Designing a minibinder against an archaeal winged helix protein

The starting design is an 88-residue minibinder that lays its second and third helices, and the loop between them, across a mostly helical surface. That surface belongs to the target, an ArnR1-like winged helix-turn-helix domain-containing protein from an archaeon. All structures and binding effects here are computed predictions, not laboratory measurements.

The target sequence is: MVGRREKFQIIDDILNLLMEKGKVKITHILYGSNLSYDRLKVYIEELKENQFIEIVKEKDKTLYKITDKGLKLISETKKFKEMMDAFGI

The starting binder is: QEEESEFEWIAKTAYDKADEYIEKSKNKSSKVKKKIRRLRSYLKPYINDQLEFFEFIKEEGQSASILLELVKDLLKQFASAFEKILKQ

Binder helix 2 runs along target F87, M83, F80, E76 and K69, ending with a salt bridge from binder E60 to that lysine. On helix 3, binder I66 nestles among target I11, E46, L47, N50 and F52, while binder L70, L74 and F78 cover a greasy stretch made of target F8, L73, F80 and M83. Each mutant is built from the best design so far, the baseline, and compared with it.

Might a mutant with F53N, L67F and L74F be expected to bind more poorly? Yes, poorer binding is expected. Binder F53 lies against target K69, K72 and L73, a surface that a small, polar asparagine would cover less well, and the other mutations put rings in place of leucines on helix 3. The mutant cannot be placed reliably on the target, so lost packing and crowding are only guesses.

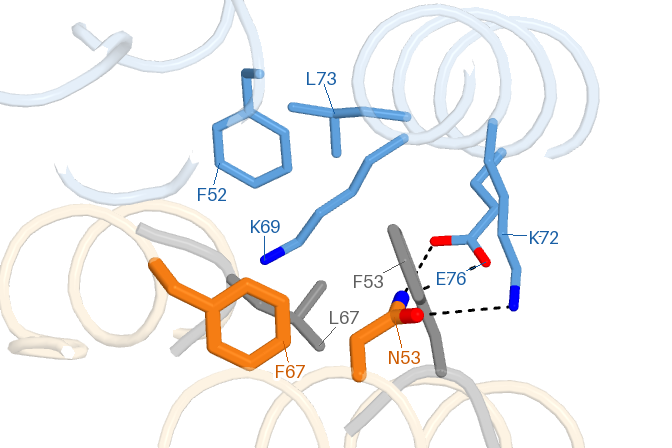
Binder F53N and L67F near target F52, K69, K72 and L73, with old side chains gray, new ones orange and target residues blue. Dashes in these pictures mark polar contacts in a single prediction; only those that persist from model to model count as bonds in the text.

Is the binder weaker or stronger with Q50W, A64T, L67W and F78L? Weaker, by prediction. In the baseline, binder Q50 hydrogen bonds to target E76 and binder F78 rests on target F80 and M83, while binder A64 and L67 only graze the surface. Giving up an amide and a ring while fitting in two tryptophans may be too much, but there is no dependable model of the complex to check.

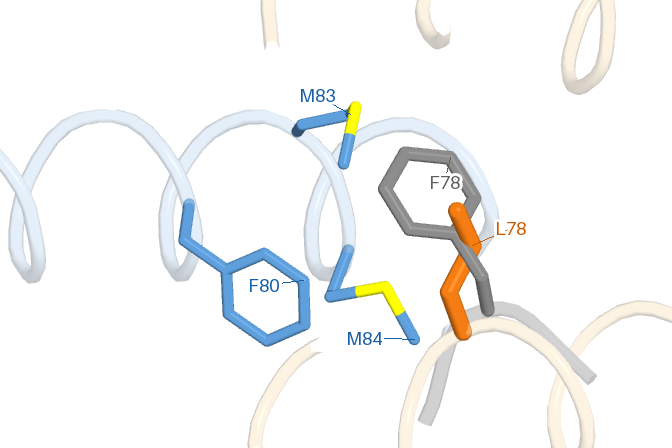
Binder F78L beside target F80, M83 and M84.

What do Y46K, E60K and I66L do to binding? They are predicted to weaken it greatly. Binder Y46 loses the ring that meets target F80, and E60K puts a positive charge where target K69 had an acidic partner. Beside these, I66L is a mild change of shape. Repulsion is a reasonable suspicion, though the mutant's position is uncertain and no mutation is tested alone.

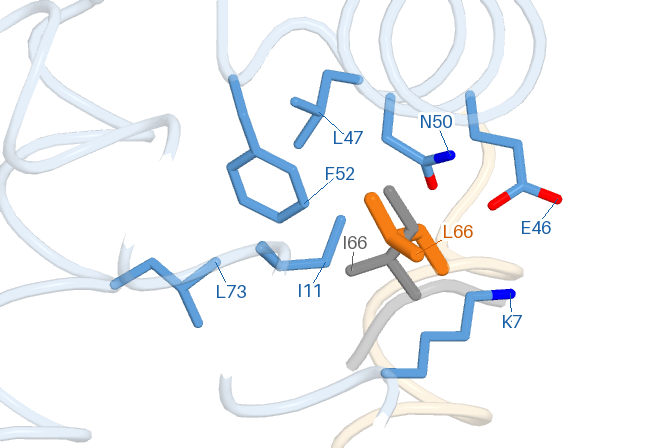
Binder I66L among target I11, E46, L47, N50 and F52.

Is the binder worse than the baseline after S63N and I66L? No, it is predicted to bind far better, and it becomes the baseline. In the loop, binder N63 settles against target N50, which the serine only brushed. Binder L66 leaves target I11 but keeps its other neighbours and adds a backbone hydrogen bond with target N50. Elsewhere, binder F56 and I57 take over from F53 against target K69, and binder E69 forms a salt bridge with target K7. This end of the binder seems to sit more snugly, which suggests that the lysines were the previous mutant's trouble.

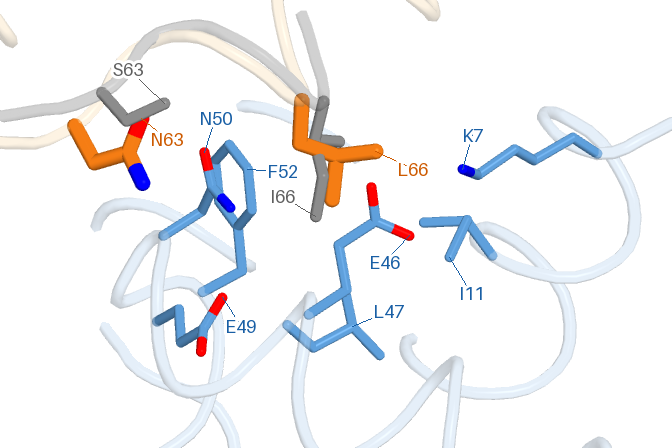
Binder I66L and S63N near target E46, L47, N50 and F52.

Is it true that D49W, F53Y, F56W and Q62T would impair recognition of the target? True, and the predicted loss is large. Binder W49 leans on target K79 where the aspartate made a salt bridge. Binder Y53 hydrogen bonds to the backbone of target K69, binder W56 extends to target K72, and binder T62 keeps a hydrogen bond to target K69. But binder E60 loses its bridge to that lysine, so the added aromatic contact may be poor compensation for lost charge pairs.

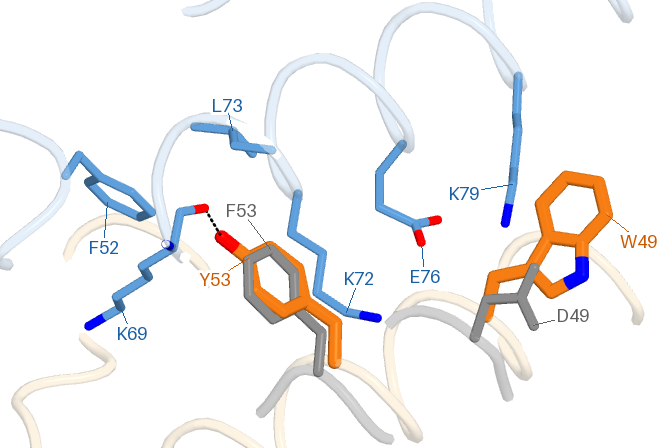
Binder F53Y and D49W along target K69, K72, L73, E76 and K79.

Should we expect poorer binding from R38W, Q50K, N63Q and L74W? Yes, much poorer binding is expected. The replaced residues touch target F87, E76, N50 and the F8 and F80 pair, respectively, so the mutations span the interface. Tryptophan may be too bulky at binder position 74, but without a trustworthy placement the cause stays open.

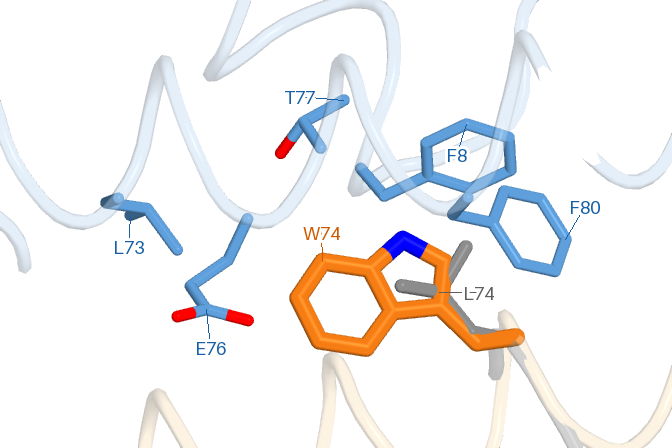
Binder L74W near target F8, T77 and F80.

Weaker or stronger with Y46M and E69Y? Much weaker, the prediction says. Binder M46 finds no lasting contact where the tyrosine met target F80. Binder Y69 still touches target K7 but cannot form the glutamate's salt bridge, and binder N63 and L70 also lose packing. Either mutation could be responsible.

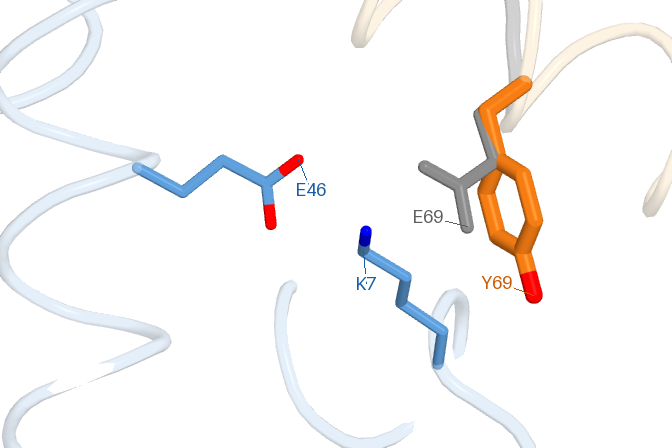
Binder E69Y beside target K7 and E46.

What happens to binding with K35R, D49R and D73E? It is predicted to strengthen, and all three pass into the baseline. Binder R35 hydrogen bonds to the backbone of target F87, which the lysine hardly reached. Binder R49 turns a like-charge encounter with target E76 into a salt bridge, though it now faces positive target K79, the aspartate's former partner. Binder E73, one carbon longer than before, hydrogen bonds to the backbone of target K7 and F8 despite the nearby acid of target E6. Longer reach plausibly helps at each site.

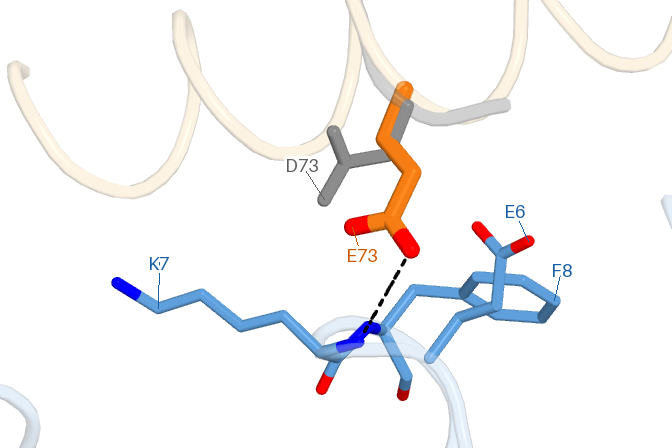
Binder D73E beside target E6, K7 and F8.

Do Y42S, L70I, L74Q and S80K make a worse binder than this baseline? No, the computed binding is better, and these four are carried forward. Binder S42 keeps target M83 but lets go of target F87, and binder I70 keeps target F8, I11 and L73 but leaves target K7. Binder Q74 lies against target F8 and F80 as the leucine did, binder K80 just brushes target E6, and binder L66 now reaches target I11. These contacts do not clearly explain the gain.

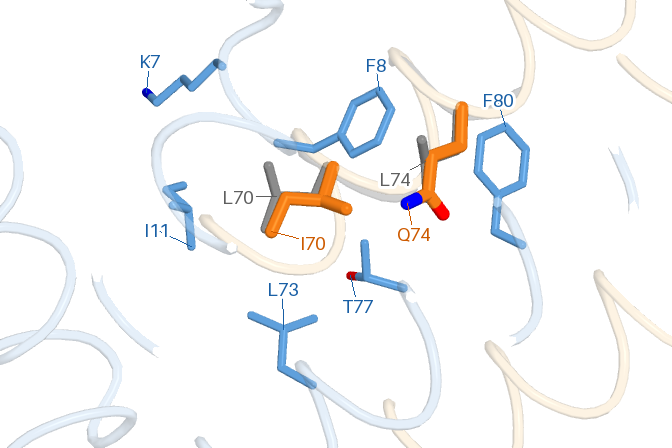
Binder L70I and L74Q against target F8, I11, L73 and F80.

Suppose we claim that R35D, F53Y, A64I and E69D impair recognition: does the claim hold? It does, with a large predicted loss. Binder D35 drops the hydrogen bond to target F87, while binder I64 stays marginal and binder D69 keeps the bridge to target K7. Binder Y53 hydrogen bonds to the backbone of target K69 and L73, yet that lysine loses its packing with binder F56, its bridge with binder E60 and its hydrogen bond with binder Q62. The tyrosine may be unsettling its neighbours.

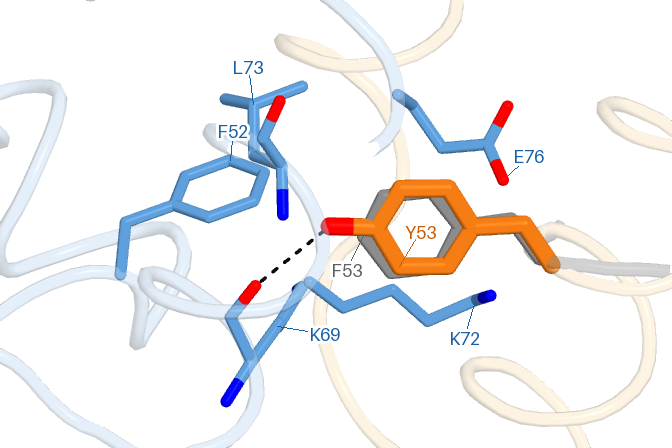
Binder F53Y among target K69, K72, L73 and E76.

Might L67F with Q77I bind more poorly? No, predicted binding is similar, and the baseline stays. Binder F67 skims target N50, F52 and L73, where the leucine had no lasting contact. Binder I77 adds target F8 and M84 to the glutamine's contact with target F80. The extra hydrophobic contact brings no evident benefit.

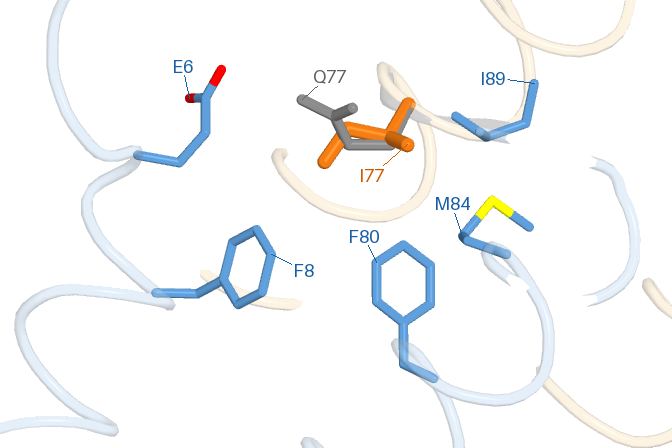
Binder Q77I near target F8, F80 and M84.

Does the binder come out weaker or stronger with S65D and F78I? Neither, by prediction, so they are not kept. Binder D65 gives up the serine's hydrogen bonds to target N50, and binder I78 holds target F80 and M83 while losing target M84. Those lost contacts appear dispensable in this setting.

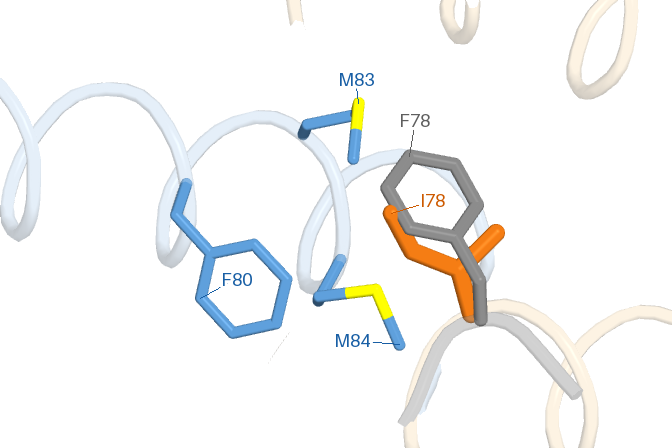
Binder F78I against target F80, M83 and M84.

What do E73M and Q74P do to binding? They weaken it sharply in the model. Methionine cannot replace the hydrogen bonds from binder E73 to the backbone of target K7 and F8. Proline, lacking a backbone NH, may distort helix 3 where binder Q74 meets target F8 and F80. Both explanations rest on general chemistry, since no bound arrangement is predicted with confidence.

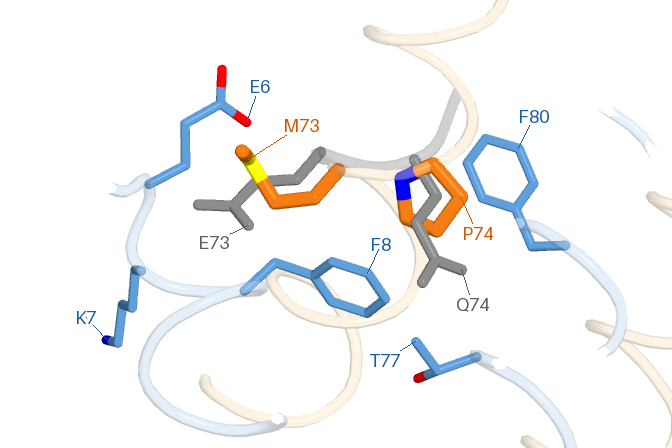
Binder E73M and Q74P near target K7, F8 and F80.

Is a mutant with R49Y, F53Y and F78L worse than the baseline? Yes, its predicted binding is far worse. Binder Y49 still touches target E76 and K79 but has no salt bridge, and binder L78 leaves target F80 and scarcely reaches target M83 and M84. Binder Y53 again bonds to the target backbone, and again the bridge from binder E60 to target K69 disappears. That recurrence casts suspicion on F53Y, although it never comes alone.

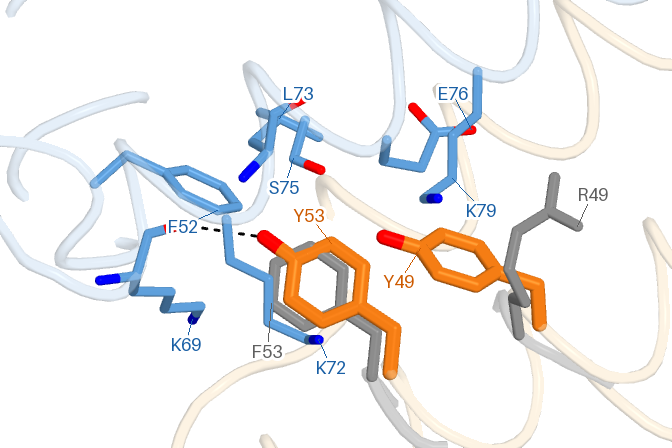
Binder F53Y and R49Y along target K69, K72, L73, E76 and K79.

Would it be true to say that E69S and K80R impair recognition? No, predicted recognition stays steady, and the baseline is unchanged. Binder S69 loses the salt bridge with target K7 but also removes a negative charge near target E46, while binder R80 turns a faint contact with target E6 into a bridge. These effects may cancel, or each may be small.

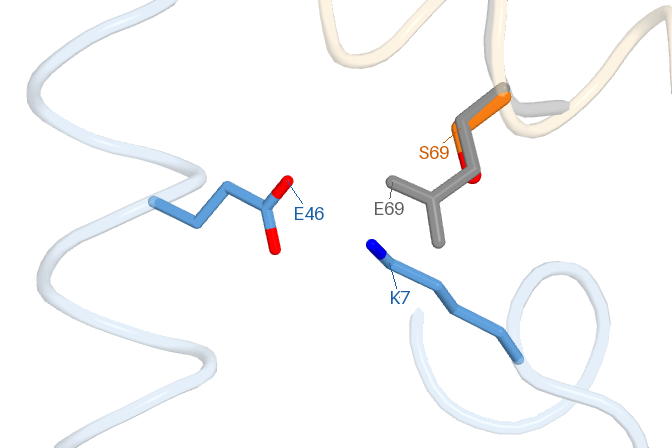
Binder E69S beside target K7 and E46.

Might R49Y, L66S and E73K give poorer binding? Yes, far poorer binding is expected. Tyrosine cannot keep the bridge to target E76, serine is small and polar for the site lined by target I11, L47 and F52, and lysine reverses the charge that meets the backbone of target K7 and F8. Any of these could matter, and how the mutant would sit is unresolved.

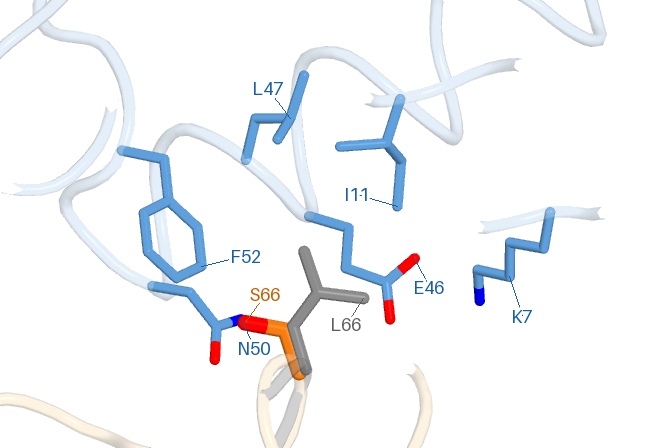
Binder L66S among target I11, L47, N50 and F52, with the mutant laid onto the baseline's pose.

Weaker or stronger with R38L, R49S, F56E and Q74H? Neither; computed binding is about the same, and the baseline stands. Binder L38 still rests on target F87, and binder S49 replaces the bridge to target E76 with a hydrogen bond. Binder E56 gives up target K69, and binder H74 keeps target F80 but not F8. Retaining a polar link to target E76 may help the binder absorb these changes.

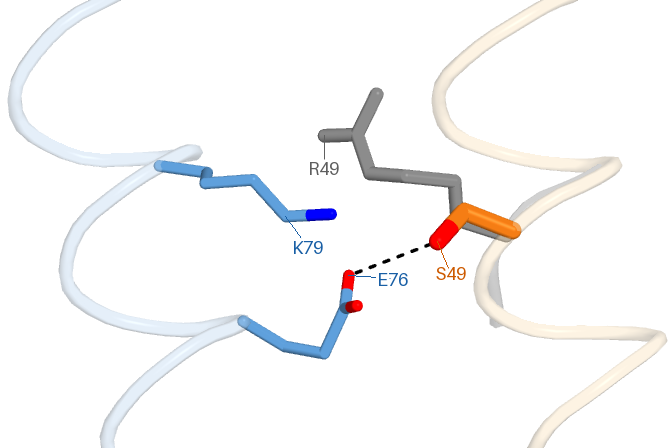
Binder R49S beside target E76 and K79.

The best design overall, predicted to bind far better than the start, combines S63N and I66L with K35R, D49R and D73E, and then Y42S, L70I, L74Q and S80K. Its interface is modelled with confidence.

Its sequence is: QEEESEFEWIAKTAYDKADEYIEKSKNKSSKVKKRIRRLRSSLKPYINRQLEFFEFIKEEGQNASLLLEIVKEQLKQFAKAFEKILKQ

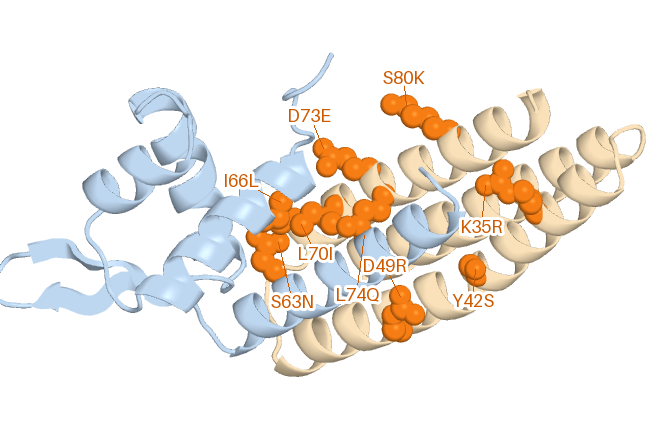
The final complex, with the target pale blue, the binder pale orange and side chains that differ from the start as orange spheres.

What, then, does this target want? Because the mutations come in groups, each preference is an inference. The predictions favor a hydrophobic core on the binder's face: leucine at 66 against target I11, L47 and F52, isoleucine at 70 against target F8 and L73, phenylalanine at 53 against target K72 and L73, and, over target F80, tyrosine at 46 and phenylalanine or isoleucine at 78. Around it they favor polar groups that reach a partner: binder N63 to target N50, binder E60 to target K69, arginine or serine at binder 49 to target E76, and binder R35 and E73 to the target backbone.

In the binder, glutamine or histidine is accepted at 74, whereas phenylalanine, tryptophan and proline there appear only in mutants predicted to bind worse. The predictions also argue against tyrosine at 53, large aromatics at 49, serine at 66, leucine at 78 and reversed charges at 60 or 73. On the whole, they favor a close fit with intact polar links over added bulk.